# Interface edits in a minibinder against a Microbacteriaceae kinase

The target is a kinase from Microbacteriaceae, or possibly one domain of it.

Target sequence: MLVQVCGLPGSGKSTLSSALADALSAPSLRVDAIEAAMWKYGIPRSQSGIAAYSVMHALAVPDLRRGLTVVADAVSGVEAARAGWVSTAEAAGVPLRVVEVVCPDLEEHRRRVEERENDLPGFVLPTWDEVERVRAEYEPRTDERLVVDSTRPLEETVREALDFVRGLS

Starting binder: SFDNITVEEVKAEMDELEAMIGRIKRPLLREVAKDYLDKLRKALDADQGAESRRIIMFLVDAVKQRVESIIKQ

Folding the sequences together gives this model.
């Protein structure tokens, strides 16, 4: 199956997606790491967003077609990005499971963005102002998905996500 | 600077990726990663200059990211 972990920058996507991928014994892909590689080799930030999603799709499809689960960590804030994950799952002939990570405590979300250590060489962490712009552009969605509150303990949120992707919740 | 990436530097990064692929214990995952590397080696053999080498290098890093996620498990 394809597991798409989405949400605003600093919401806790990468923490949940890493733990979920480990529990599923699944390869994982992070759009931020692919963008960082693009920037490192001279692809400008104005062009890297859409291109990075396309690279993630291309890396995911062979694994999915071989019966492997793939966890994909990306903001997916607009319909075009969301439709891309649907199309990728369809092209591979596998189910799509969407897990949206939210941090509803605004003060905590800001703290995470401003105090976050960069675990991706070459990636430029967003400022709070940049996250607020992404929030303003983040389209409402009504599709079937799990919404996870990342202010809860990680073990609880990982369990909930596992039950969901395995069809137990 | 990344604008002056040599063929030798790209080969060194591909050799590192090959060693990482060899650490994958699950044969199916190793096979997929090796297929990506084989395509990247062919692209370097066709080498069309510094721009081509930059593109190949970012693709090597993307495949390394996938491989790292598997090895860490």
């Amino acid at each position: 199956m394809l597991v798409q972990v989405c949400g605003l920058p600093g919401s806790g996507k990468s923490t949940l997606s890493s733990a979920l991928a480990d529990a599923l014994s699944a390869p994982s892909l992070r759009v931020d790491a692919i963008e960082a590689a693009m920037w490192k080799y001279g692809i400008p930030r104005s062009q890297s967003g859409i291109a990075a999603y396309s690279v993630m799709h291309a890396l995911a499809v062979p694994d999915l077609r071989r019966g492997l689960t793939v966890v994909a960590d990306a903001v997916s804030g607009v319909e075009a990005a969301r439709a891309g994950w649907v199309s990728t799952a369809e092209a591979a002939g596998v189910p799509l499971r969407v897990v949206e990570v939210v941090c509803p405590d605004l003060e905590e979300h800001r703290r995470r963005v401003e105090e976050r250590e960069n675990d991706l060489p070459g990636f430029v962490l967003p400022t709070w102002d940049e996250v607020e712009r992404v929030r303003a552009e983040y389209e409402p969605r009504t599709d079937e998905r799990l919404v996870v509150d990342s202010t809860r303990p990680l073990e609880e949120t990982v369990r909930e996500a596992l039950d969901f992707v395995r069809g137990l919740s | 600077s990344f604008d002056n990436i040599t063929v030798e530097e790209v080969k060194a990064e591909m050799d590192e990726l090959e060693a990482m692929i060899g650490r994958i214990k699950r044969p199916l995952l190793r096979e997929v990663a090796k297929d990506y590397l084989d395509k990247l080696r062919k692209a370097l053999d066709a080498d069309q200059g510094a721009e081509s080498r930059r593109i190949i290098m970012f693709l090597v890093d993307a495949v390394k990211q996938r491989v790292e996620s598997i090895i860490k498990q």

Every structure and outcome described here comes from a model's prediction, and none from an experiment.

## 1. R66V

The starting binder is the first lead, and its R66, in helix 3, forms a salt bridge with target D63. Given R66V, predicted binding drops sharply. The mutant cannot be placed reliably on the target, probably because valine lacks both the reach and the polar group to engage D63.

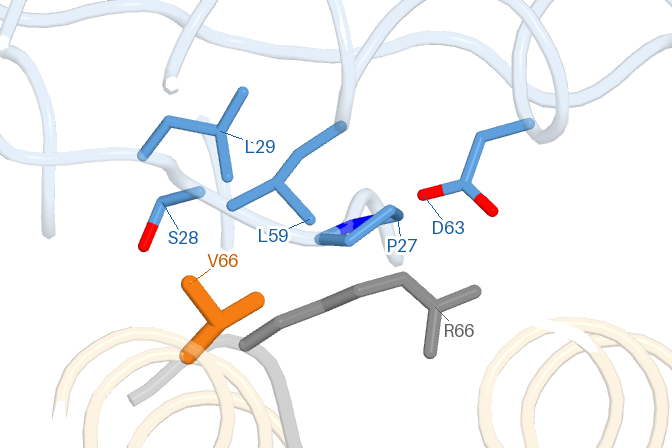
R66V beside target P27, L29 and D63, with the old side chain gray, the new one orange and target residues blue. The close-ups each come from a single predicted structure, whose polar contacts are dashed; the text follows the consensus of the predictions, so the two can differ.

## 2. R26V

Binder R26, a loop residue, hydrogen-bonds to the backbone of target S25. In silico, R26V should lower affinity greatly. No dependable bound arrangement emerges. Valine's side chain cannot donate a hydrogen bond, so the loop may lose an anchor.

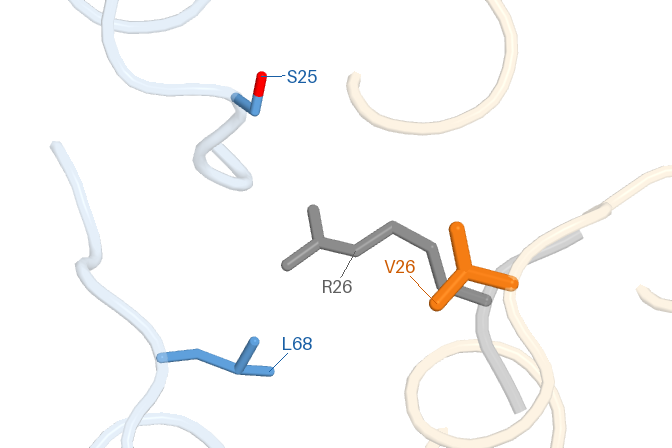
R26V with target S25 and L68.

## 3. D61E

In helix 3, binder D61 pairs with target K40 and rests against target Y41. With D61E, modelled binding improves, and this mutant becomes the current lead. E61 contacts target A37, while binder Q65 gains a hydrogen bond to the backbone of target A33. The extra methylene may seat the helix better while preserving the charge.

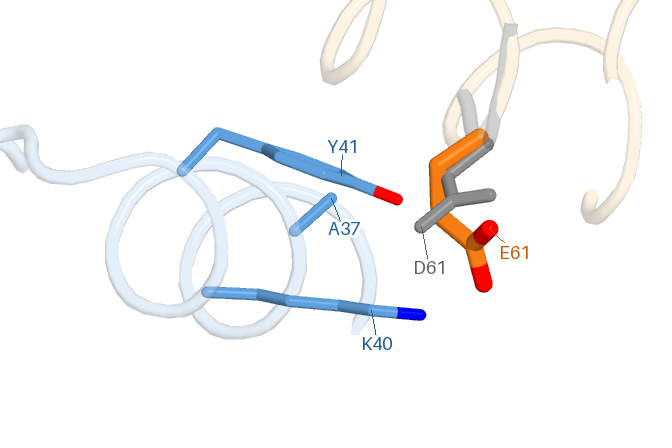
D61E with target A37, K40 and Y41.

## 4. L29W

Binder L29, in helix 2, lies against target P27 and L68. Computed binding after L29W is far weaker. The mutant has no convincing position on the target, which suggests that an indole ring is too bulky for this hydrophobic patch.

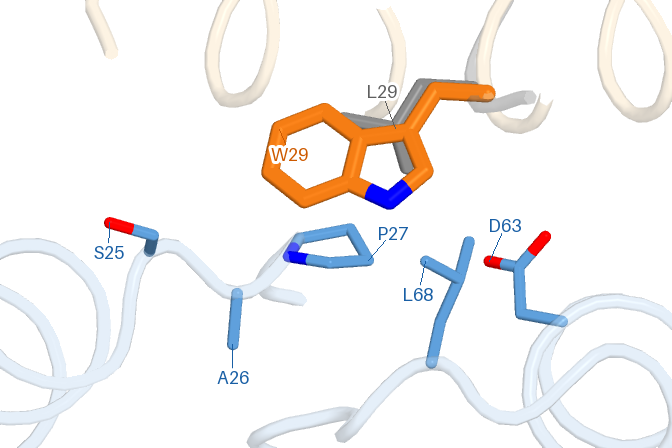
L29W near target P27 and L68.

## 5. F2P and Y36K

Binder F2, in the N-terminal loop, touches target K40, Y41 and G42. Binder Y36, in helix 2, contacts target L59 and P62 and hydrogen-bonds to the target backbone at A58 and L59. With F2P and Y36K, the binder is expected to bind less avidly.

P2 retains only target Y41, while K36 keeps the L59 backbone bond and adds a salt bridge to target D63. Lost aromatic packing may outweigh the new ion pair, but this mutant cannot separate the two edits.

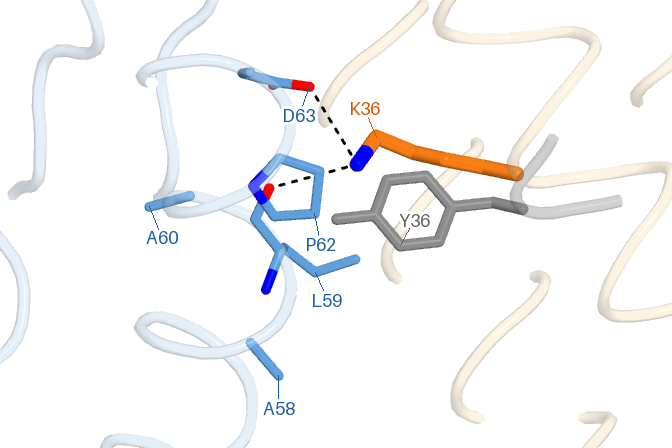
Y36K with target A58, L59, P62 and D63.

## 6. I5S

Binder I5, also in the N-terminal loop, leans on target Y41. Given I5S, predicted binding drops. S5 makes no lasting contact, and binder Y36 loses touch with target P62. Serine is probably too small and polar to cover the target's tyrosine ring.

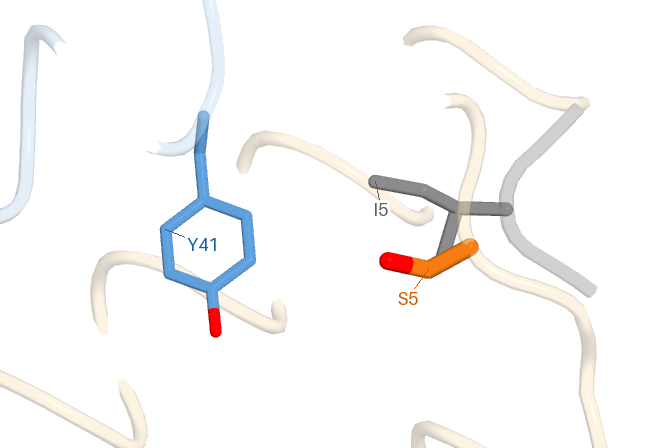
I5S beside target Y41.

## 7. F2Y and Q73M

Binder F2 touches target K40, Y41 and G42, while the C-terminal Q73 contacts target D22 and S25 and hydrogen-bonds to the A26 backbone. In silico, F2Y with Q73M should lower affinity.

Y2 loses target K40, and M73 lies against target S25 and P27 without the hydrogen bond. Binder R26, L29 and D35 also lose interactions. Removing the glutamine amide may loosen that end of the interface, although either edit could be responsible.

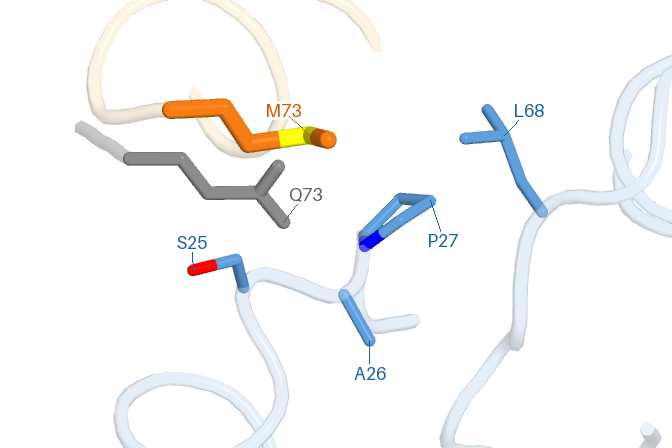
Q73M near target S25, A26 and P27, with the old binder overlaid on the new pose.

## 8. Q65H and R66Y

In helix 3, binder Q65 touches target A33 and hydrogen-bonds to its backbone. Binder R66 contacts target L29 and pairs with target D63. With Q65H and R66Y, modelled binding improves greatly, and both edits join D61E in the current lead.

H65 stays against A33 without the hydrogen bond. Y66 spreads over target P27, L29 and D63 and hydrogen-bonds to D63. Elsewhere, binder R54 gains a bond to the backbone of target Y41, and binder D35 loses its salt bridge to the target's own R66. Tyrosine plausibly adds hydrophobic packing while still satisfying the carboxylate, but its contribution cannot be separated from that of H65.

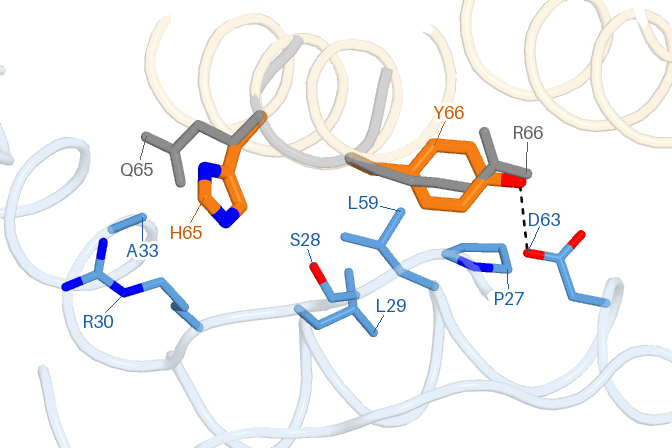
Q65H and R66Y with target P27, L29, A33 and D63.

## 9. Y66D

Binder Y66 now covers target P27 and L29 and hydrogen-bonds to target D63. Predicted binding after Y66D is much weaker. D66 touches target L59 and brings a negative charge close to D63, while binder R26, E31 and Y36 lose polar contacts. Charge repulsion and the missing ring are the likely causes.

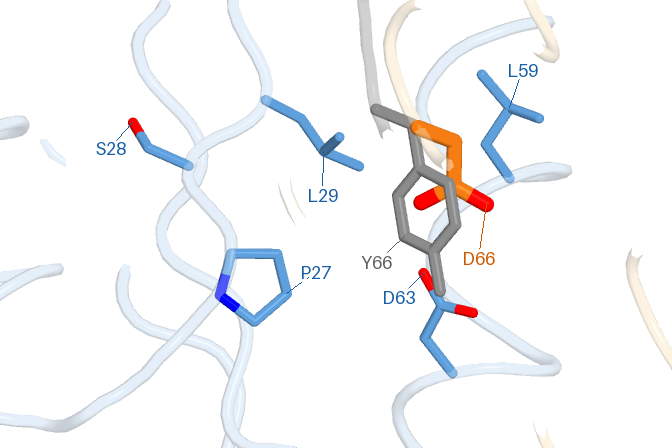
Y66D with target P27, L29, L59 and D63.

## 10. F58M

Binder F58, in helix 3, sits among target A37, M38, Y41 and I43. With F58M, the binder is expected to bind much as before, and the current lead stands. Methionine reaches the same residues, suggesting that this patch needs hydrophobic bulk more than a ring.

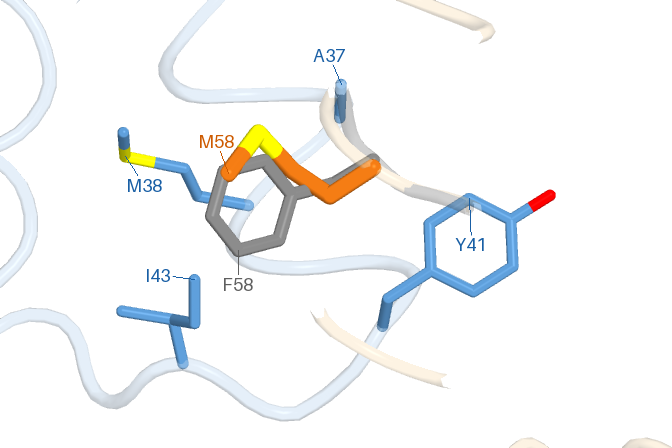
F58M among target A37, M38, Y41 and I43.

## 11. E61V

In the current lead, binder E61 lies against target K40 and Y41 and forms a salt bridge with the lysine. Given E61V, computed binding drops. V61 contacts target A37 and Y41, but this nonpolar packing apparently does not replace the ion pair.

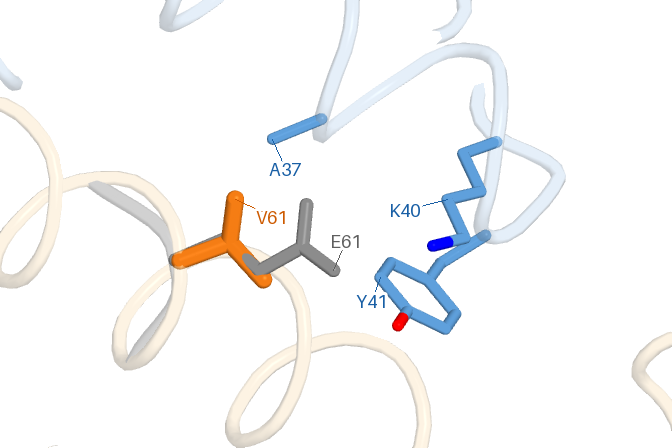
E61V with target A37, K40 and Y41.

## 12. I70E

Binder I70, late in helix 3, rests on target P27. In silico, I70E should lower affinity substantially. E70 only grazes the proline, and although binder H65 and Q73 gain contacts, binder E31 and Y36 lose some. A carboxylate is probably a poor partner for the nonpolar proline ring.

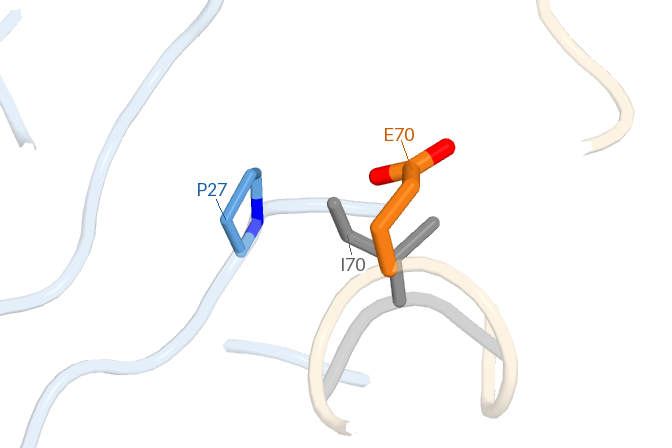
I70E beside target P27.

## 13. F2P

Binder F2 touches target Y41 and G42 in the current lead. With F2P alone, modelled binding is essentially unaffected, and the edit is not retained. P2 has no persistent contact, and binder R54 loses its bond to the Y41 backbone. The phenyl ring thus appears dispensable in this background.

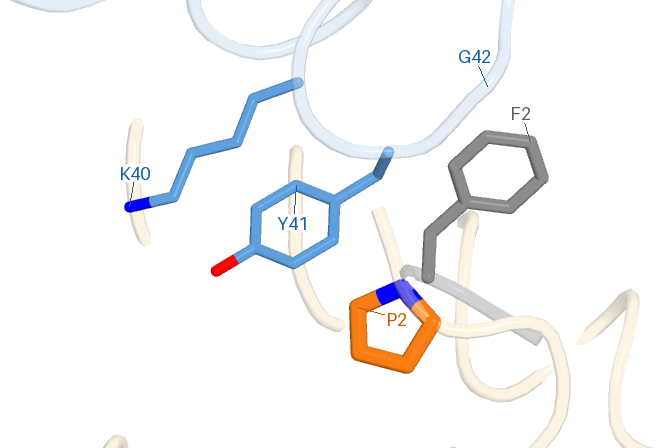
F2P near target K40, Y41 and G42.

## 14. R54L

Binder R54, in helix 3, lies along target Y41 and hydrogen-bonds to its backbone. Predicted binding after R54L is far weaker. L54 keeps the packing but cannot make the bond. That loss may contribute, yet mutant 13 loses the same bond at no evident cost, so the contacts do not fully explain this result.

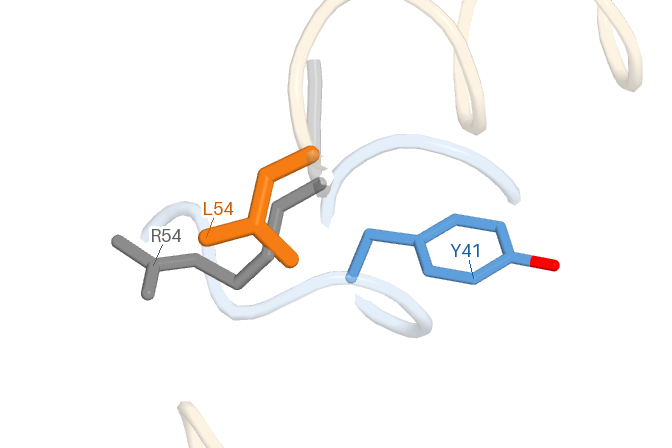
R54L beside target Y41.

## 15. Y36K

Binder Y36 still contacts target L59 and P62 and bonds to the target backbone at A58 and L59. With Y36K alone, the binder is expected to bind far more avidly, and this mutant becomes the current lead.

K36 keeps both the packing and the backbone bond at L59 and adds a salt bridge to target D63. Binder L28 and V32 gain contact with target L68. The contrast with mutant 5 may arise because binder R66 already pairs with D63 there, whereas neutral Y66 leaves that charge available. Mutant 5 also differs at binder positions 2 and 65, so this remains an inference.

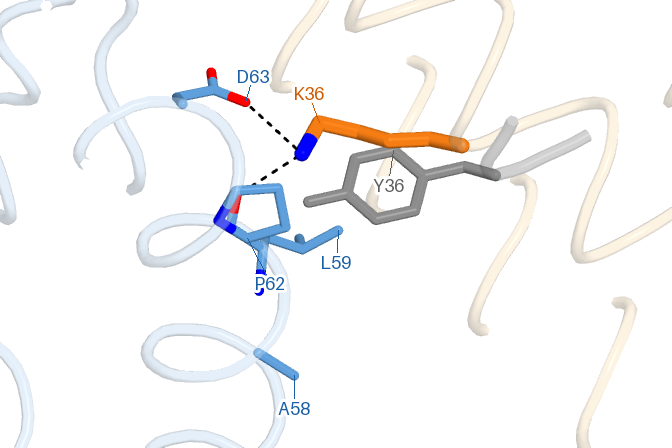
Y36K with target A58, L59, P62 and D63.

## 16. F58I and K72M

Binder F58 contacts target A37, M38, Y41 and I43, while binder K72, at the end of helix 3, has no stable partner on the target. Given F58I and K72M, predicted binding stays about level, and neither edit is kept. I58 covers the same patch and M72 remains unengaged, consistent with both positions being tolerant.

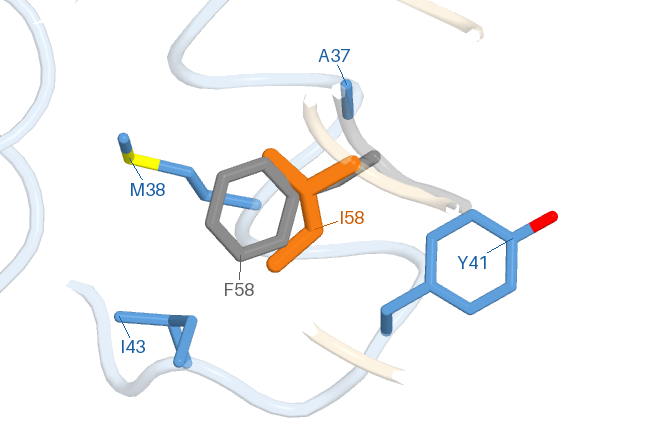
F58I among target A37, M38, Y41 and I43.

## 17. E31Y

Binder E31, in helix 2, only brushes target R66. In silico, E31Y should not appreciably alter affinity, and the current lead stands. Y31 lies against the arginine, but this added contact seems to bring little net benefit.

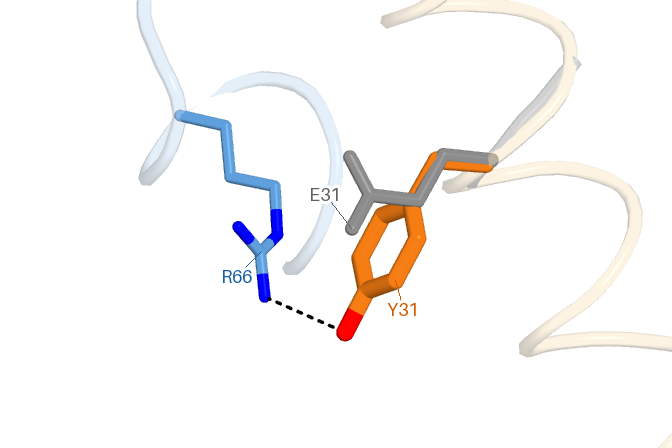
E31Y beside target R66.

## Final design and what the predictions favor

The best design is mutant 15, which carries Y36K, D61E, Q65H and R66Y. It is predicted to bind far better than the starting binder, and its interface is modelled with confidence.

Final binder: SFDNITVEEVKAEMDELEAMIGRIKRPLLREVAKDKLDKLRKALDADQGAESRRIIMFLVEAVKHYVESIIKQ

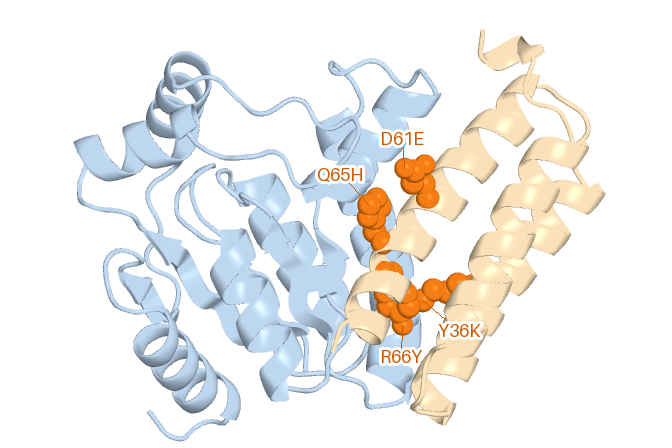
The final complex, with the target pale blue, the binder pale orange and side chains that differ from the start as orange spheres.

Around target D63, the predictions favor lysine at binder position 36 for a salt bridge and tyrosine at 66 for a hydrogen bond and packing, the latter tested alongside histidine at 65. The nearby target patch of P27 and L68 suits aliphatic side chains such as binder L29 and I70. Around target K40 and Y41, the preferred binder residues are a hydrophobic I5, an acidic E61 and a sizeable nonpolar residue at 58, where phenylalanine, methionine and isoleucine appear comparable. Arginines at binder positions 26 and 54, both reaching the target backbone, are also favored.

Binder positions 2, 31 and 72 look more permissive. The predictions disfavor valine or aspartate at 66, tryptophan at 29, glutamate at 70, serine at 5, and aliphatic replacements for the charged residues at 26, 54 and 61.